# Side-chain swaps in a minibinder against a HyaD/HybD endopeptidase

The target is a bacterial HyaD/HybD family hydrogenase maturation endopeptidase.

Target sequence: MSILVLGLGNIIMTDDGVGGRAVETLRARFTFPRGVRIEDGGTLGLDLLPMFEGVDRLLIIDALEMDAAPGTLLRLEGDEVPRALASKVSVHQMGIQDLLAVAELQGHLPQELVVWGVQPQTVEMGVELSLEVAATFEELLDGVLGELRGWGVEITPGEAVEV

Starting binder, the initial template: MPVYTAEYYDPDGDYREKEISEELYNFLVRVAKRYAENGSDPYAEYGYPSMYFDEDDDVVFVDDDGTEVRVYREEQ

Predicted starting complex, target first:
């Protein structure tokens, strides 16, 4: 069983970097079994498509404009993902929508697809998450870990790594 | 004690300088080290932003517009 956890967004654009922050934090704090990849996809868009080959389950972490209060978490799965993204337009959400649409046309859409989204407060140059997004960051990580455990992933605390 | 700084020019061209936490500095250094040292990772080769250490070991992040954020540590 092949699992990909993919964080998206630009880590130097404040809350747009929440996906990258999440995956790097997961890698720093935990050890995952063989077959689970934790990756920062940045803003590569369609250049990410080769990573989907052979993936059974895909978990995406991203900043999503949802017209909600900043820091609001949203979990989308399966058929919800295209429908929710189709009703909202943003540069980031359009990128995910295109990526998933092409993956589906190639027959490479994973059997299980989950998106954990966070409503951003700010998207501007900066390396810090906004106060509201930072306040929900640990809950976001807990949601992602819960998803992986629900898929039968055994997650253990990581050993100290070099800075 | 050390001071950790992120600096950049904003879209209007104004210089910005922000003190950041040691934890955030260590996070950014860790990200940059992983991509710089793991050049065989197809992910790092497509990296966005691009990430590298300059001659003074400051971390530099560059987006595809050429805008850069520099992150560094200074002893007080």
């Amino acid at each position: 069983m092949s699992i990909l956890v993919l964080g998206l967004g630009n880590i130097i654009m404040t809350d747009d970097g929440v996906g990258g922050r999440a995956v790097e934090t997961l890698r720093a704090r935990f050890t995952f079994p063989r077959g689970v990849r934790i990756e920062d996809g940045g803003t590569l868009g369609l250049d990410l498509l080769p990573m989907f080959e052979g993936v059974d389950r895909l978990l995406i972490i991203d900043a999503l404009e949802m017209d909600a209060a900043p820091g609001t978490l949203l979990r989308l799965e399966g058929d919800e993902v295209p429908r929710a993204l189709a009703s909202k337009v943003s540069v980031h959400q359009m990128g995910i929508q295109d990526l998933l649409a092409v993956a589906e046309l190639q027959g490479h859409l994973p059997q299980e697809l989950v998106v954990w989204g966070v409503q951003p407060q700010t998207v501007e140059m900066g390396v810090e998450l906004s106060l509201e997004v930072a306040a929900t960051f640990e809950e976001l990580l807990d949601g992602v870990l819960g998803e992986l455990r629900g898929w039968g992933v055994e997650i253990t605390p990581g050993e100290a790594v070099e800075v | 004690m050390p001071v950790y700084t992120a600096e950049y020019y904003d879209p209007d061209g104004d210089y910005r300088e922000k003190e950041i936490s040691e934890e955030l500095y260590n996070f950014l250094v860790r990200v940059a080290k992983r991509y710089a040292e793991n050049g065989s990772d197809p992910y790092a080769e497509y990296g966005y932003p691009s990430m590298y250490f300059d001659e003074d070991d400051d971390v530099v992040f560059v987006d595809d517009d050429g805008t850069e954020v520099r992150v560094y540590r200074e002893e007080q």

All structures and binding effects here are computed predictions, and none has been checked by experiment.

## Trial 1: Y35N

Next to the template, the Y35N variant is predicted to bind the target far worse. Y35, in the binder's first helix, has no consistent contact with the target, yet with asparagine there the binder can't be placed reliably. Lost contacts don't explain this. The ring may instead support the binder's own fold.

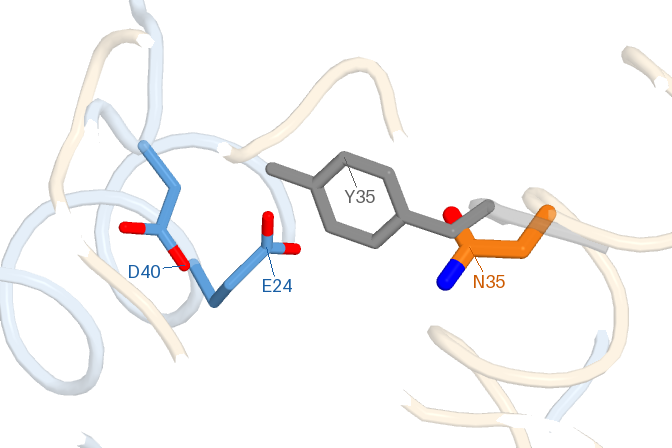
Y35N overlaid on the template's pose, with the old side chain gray, the new one orange and target E24 and D40 blue. Dashes in these pictures mark polar contacts in a single prediction; the discussion ignores those that don't recur across predictions.

## Trial 2: Y48H

The Y48H variant is expected to show binding on par with the template, so the swap isn't kept. Tyrosine in this binder loop rests against target T43, while histidine lies against target D40 and G42. Both offer a flat, polar ring, which may be why one can stand in for the other.

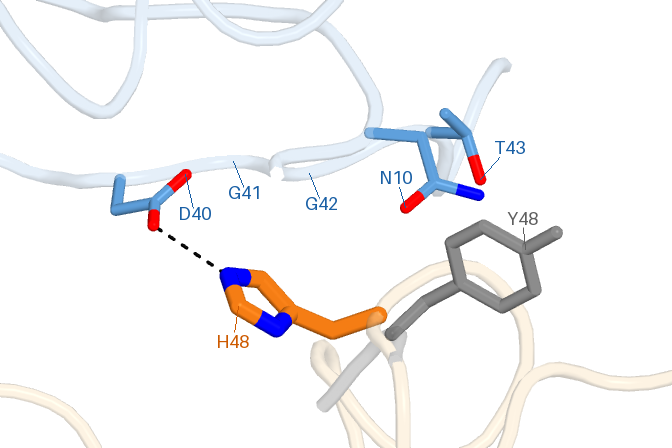
Y48H with target N10, D40, G41, G42 and T43.

## Trial 3: F61D

Here's my read on F61D: probably a large loss in predicted affinity. F61, on the binder's fourth strand, nestles against target I11 and I12, and the aspartate variant has no dependable docking position. The likely problem is that a short, charged group can't cover two greasy isoleucines and is costly to pull out of water.

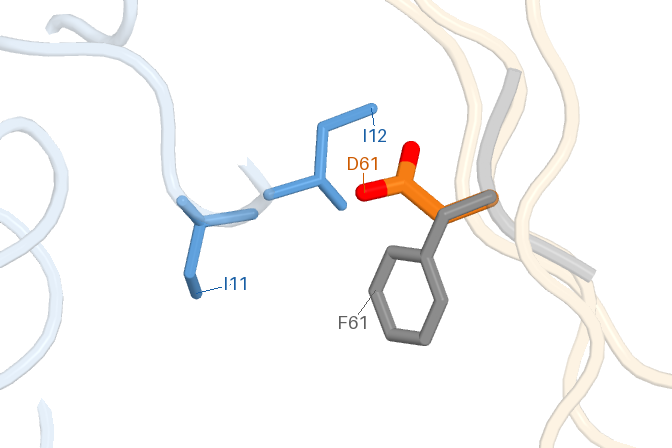
F61D beside target I11 and I12.

## Trial 4: R34Q

The computed binding outlook for R34Q is likely neutral. In the binder's first helix, R34 forms a salt bridge with target E24 but also leans on target R27, another positive charge. Glutamine only grazes R27, and binder Y8 picks up contact with target G126. Removing an attraction and a repulsion together may roughly cancel out. The template keeps R34.

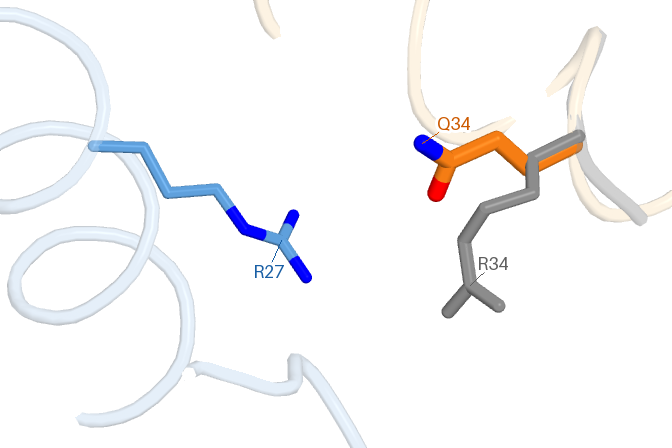
R34Q near target R27, with the old binder overlaid on the new pose.

## Trial 5: I20W

I20W gives a much worse binder in the prediction. I20 sits in a binder loop against target E128, and with tryptophan no convincing complex emerges. My guess is that the bulky double ring doesn't fit where this loop meets the target.

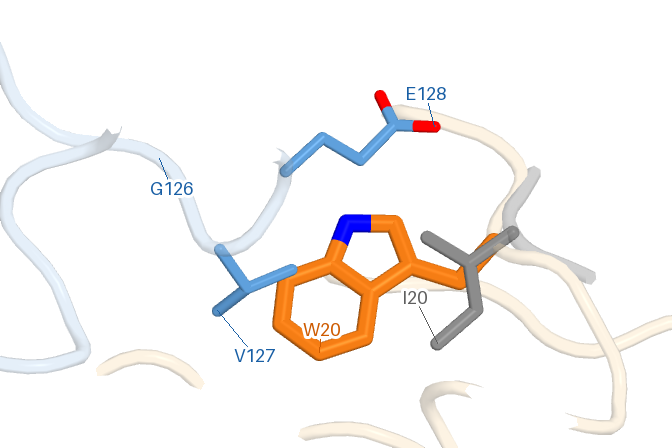
I20W overlaid on the template's pose, near target G126, V127 and E128.

## Trial 6: I20H

Compared with the template, the I20H variant is expected to bind worse. Again, isoleucine's contact with target E128 gives way to an uncertain placement, though the setback is smaller than with tryptophan. Since both rings do badly, the position seems to prefer a compact aliphatic shape. I20 stays.

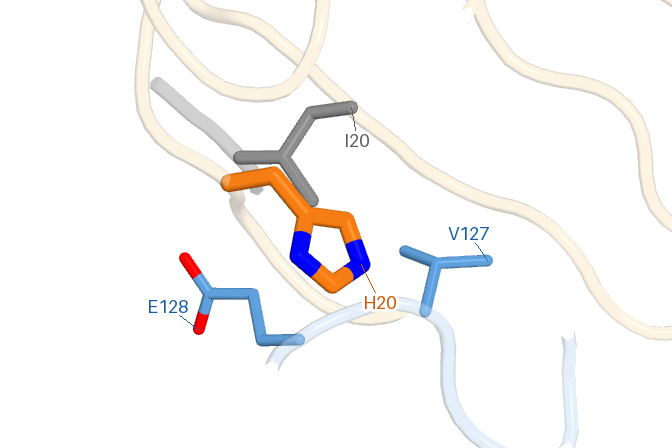
I20H with target V127 and E128.

## Trial 7: L24T

The L24T variant is predicted to show far stronger binding than the template. Leucine, in the binder's first helix, simply rests on target V127 and E128. Threonine keeps those contacts, adds packing against target R21, and hydrogen-bonds to both R21 and E128. Nearby, binder I20 now reaches target V127, and binder S21 bonds to target E128 through both backbone and side chain.

Threonine plausibly suits this mixed patch because it has a methyl for the valine and a hydroxyl for the charged residues. Its smaller size may also let the adjoining loop settle closer. This variant becomes the template.

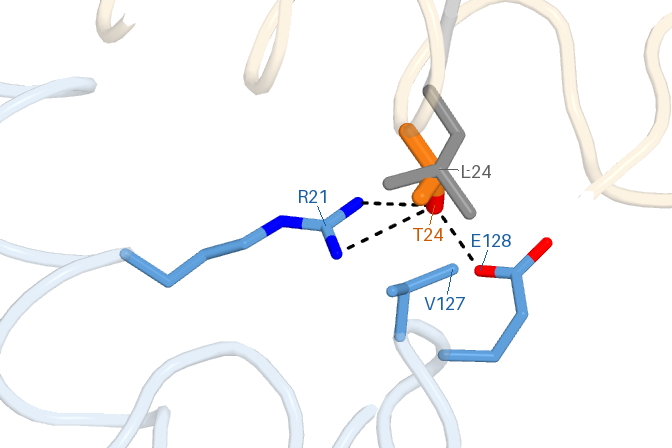
L24T among target R21, V127 and E128.

## Trial 8: Y46K

My read on Y46K is probably no real difference in modelled affinity. Either side chain in this binder loop lies against target D47, and lysine forms no salt bridge with it, while binder Y43 loses its hydrogen bond and packing there. An opposite charge nearby doesn't guarantee a gain, perhaps because water competes for both groups. Y46 stays.

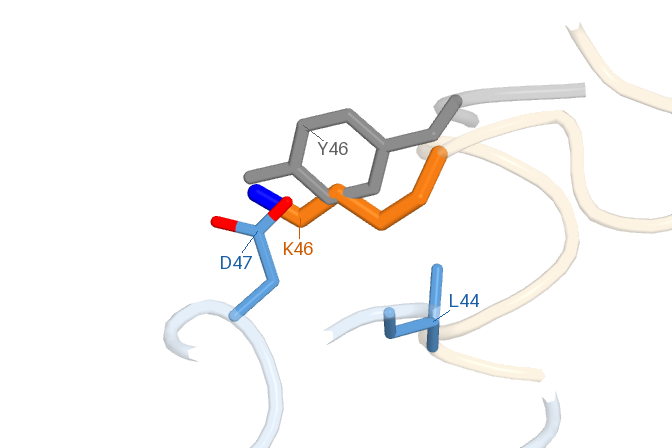
Y46K next to target L44 and D47.

## Trial 9: Y25W

For Y25W, the predicted binding outlook is neutral. Neither ring at this site in the binder's first helix holds a contact with the target. Elsewhere, binder D63 gains a hydrogen bond to target N10 and binder T67 meets target I12, while binder T24 loses packing against target R21 and binder Y43 lets go of target D47. These changes appear to even out, and the swap is dropped.

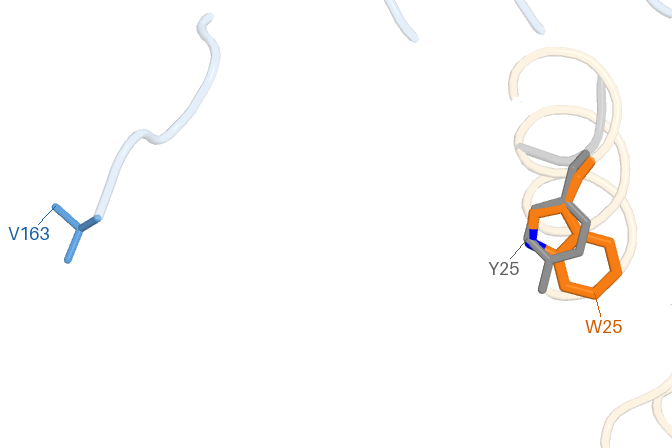
Y25W with target V163.

## Trial 10: F27G

F27G makes a worse binder, as modelled. From the binder's first helix, F27 spreads across target I11, G20, R21 and E24, whereas glycine only brushes E24. Binder T24 also loses its hydrogen bond to target R21, and contacts rearrange along target M125 to V127. Losing the ring's broad coverage is the likely cause, and glycine may loosen the helix too.

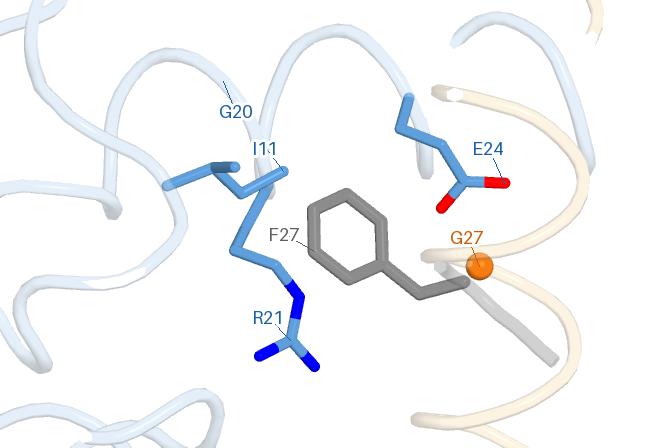
F27G facing target I11, G20, R21 and E24.

## Trial 11: M51I

Set beside the template, the M51I variant is computed to bind about equally well. Neither side chain on the binder's third strand engages the target consistently. Binder Y43 loses its contacts with target L44 and D47 at no evident cost, which suggests they contribute little. The template keeps M51.

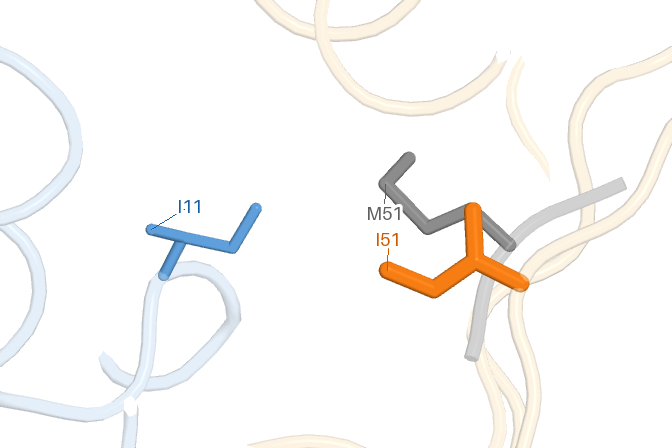
M51I with target I11.

## Trial 12: Y25D

The Y25D variant is predicted to show far weaker binding than the template. Binder Y25 has no lasting target contact to lose, yet aspartate leaves the complex poorly defined, so the contacts offer no explanation. Because tryptophan is tolerated here, I suspect a large aromatic group helps hold the binder's helix in place in a way a small acid can't.

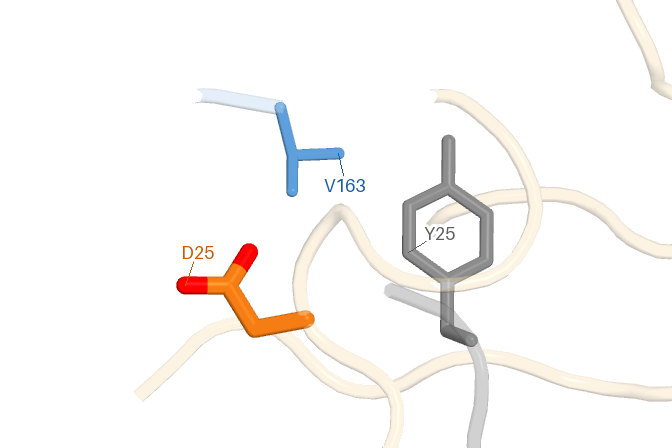
Y25D overlaid on the template's pose, with target V163.

## Trial 13: T67N

Here's how I read T67N: probably a gain in predicted affinity. On the binder's fifth strand, threonine and asparagine both sit against target M125, so the contact changes are elsewhere. The backbone of binder G47 gains a hydrogen bond to target T43, and binder Y48 bonds to the backbone of target D40 and meets target G41. Binder Y43 parts from target D47.

The benefit may come from better seating of that binder loop, though how asparagine would cause this is unclear. T67N joins L24T in the template.

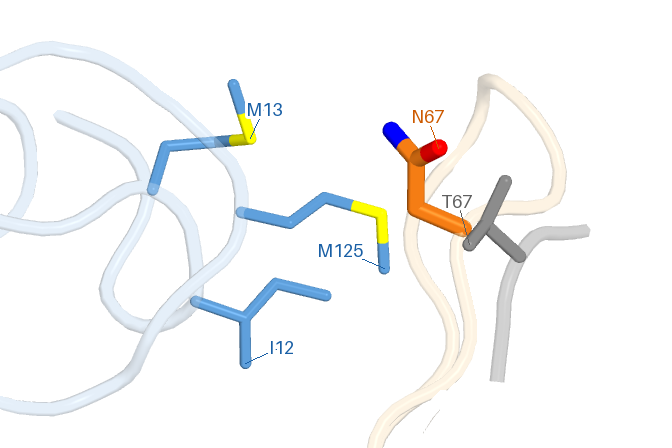
T67N near target I12, M13 and M125.

## Trial 14: Y8L

The modelled outlook for Y8L binding is likely neutral. On the binder's first strand, leucine preserves tyrosine's packing against target M125 but can't make its hydrogen bond to that backbone. Binder V69 gains contact with target V127, while binder P11, Y46 and G47 lose links to target M125, D47 and T43, respectively. Covering the methionine may be enough at this position. Y8 stays.

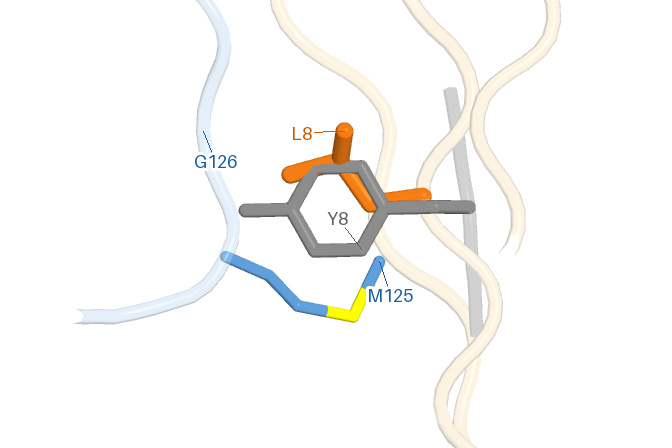
Y8L beside target M125 and G126.

## Trial 15: D64K

D64K comes out as a far worse binder in the prediction. Neither residue in this binder loop keeps a contact with the target, but the pose shifts. Binder I20 leaves target V127 and E128, and binder P11 gives way to binder A6 at target M125. Binder E23 moves onto target V127, close to the like-charged E128. Reversing the charge may disturb the loop or the binder's approach, though the link is indirect.

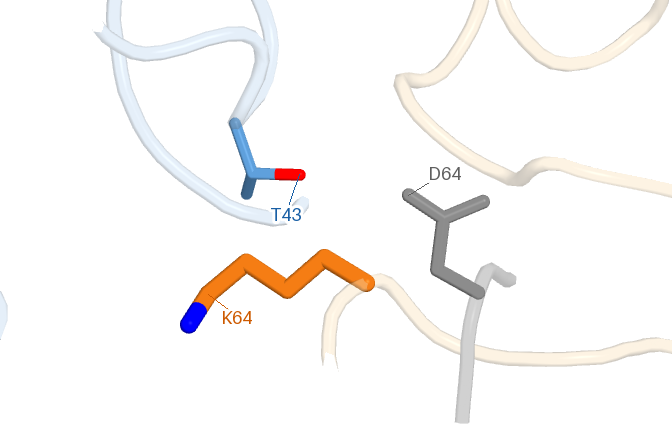
D64K with target T43.

## Trial 16: Y9T

The Y9T variant is expected to bind on par with the template. Both side chains, on the binder's first strand, only skim target M125, so there is probably little to gain or lose. Binder Y8 adds contact with target G126, and binder Y48 comes away from target L44. The swap isn't carried forward.

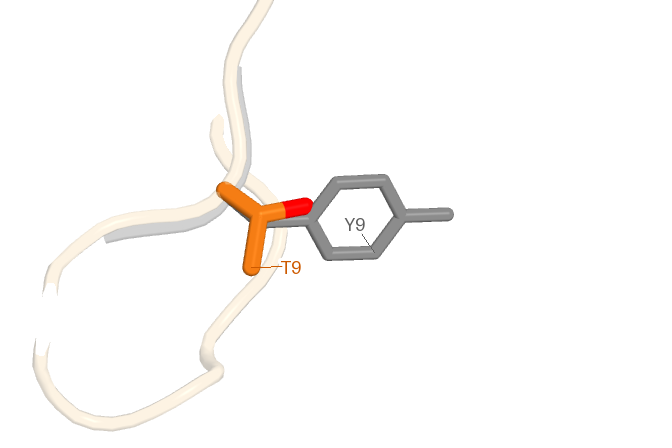
Y9T, with no target residue near enough to draw.

## Trial 17: Y48D

My take on Y48D is probably a large drop in computed affinity. In this template, binder Y48 lies across target D40, G41, G42 and L44 and hydrogen-bonds to the D40 backbone. Aspartate holds none of these contacts, and the binder docks differently. Given that histidine is tolerated in the starting design, a ring seems useful over these glycines, while an acid may also be repelled by target D40.

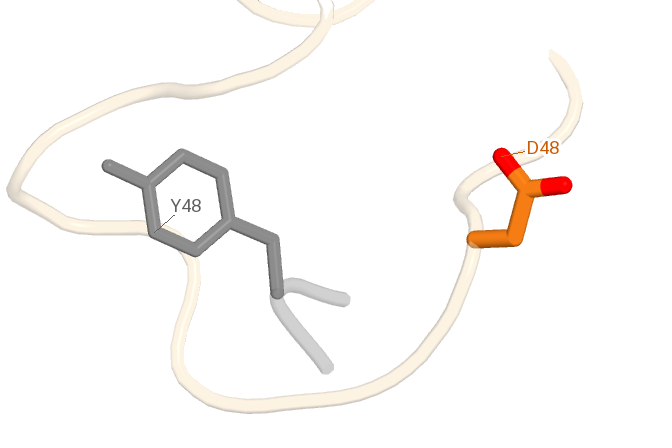
Y48D with the old binder overlaid on the new pose and no target residue near enough to draw.

## The resulting design

The best design carries L24T and T67N. It is predicted to bind far better than the start, with a confidently modelled interface.

Final sequence: MPVYTAEYYDPDGDYREKEISEETYNFLVRVAKRYAENGSDPYAEYGYPSMYFDEDDDVVFVDDDGNEVRVYREEQ

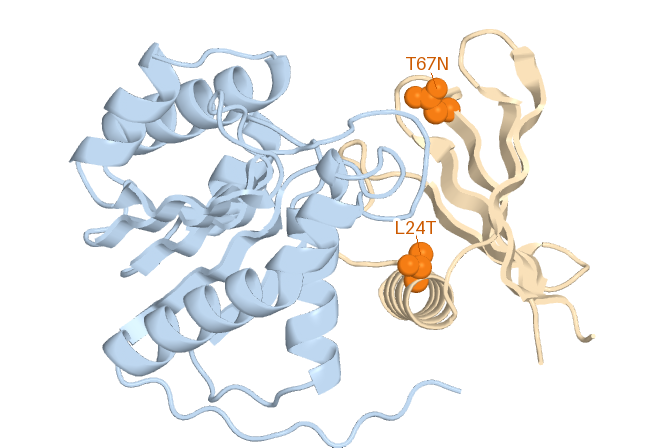
The final complex, with the target pale blue, the binder pale orange and the L24T and T67N side chains as orange spheres.

## What this target wants from a binder

The predictions favor a small hydrogen-bonding residue, threonine, at binder position 24 to link target R21 and E128, supported by a compact aliphatic I20 and a polar S21 on the binder. They also favor asparagine over threonine at binder position 67, beside target M125.

Rings appear to carry much of the remaining interface: binder F27 against the target helix at R21 and E24, binder F61 over target I11 and I12, and binder Y48 across target D40 to G42. There is more freedom at binder positions 8, 9, 34, 46 and 51, where the swaps tried make little predicted difference.

On the binder, the predictions argue against rings at 20, glycine at 27, and aspartate at 48 or 61. They also favor keeping an aromatic residue at 25, tyrosine at 35 and aspartate at 64, since a side chain can matter greatly to the modelled complex without steadily touching the target.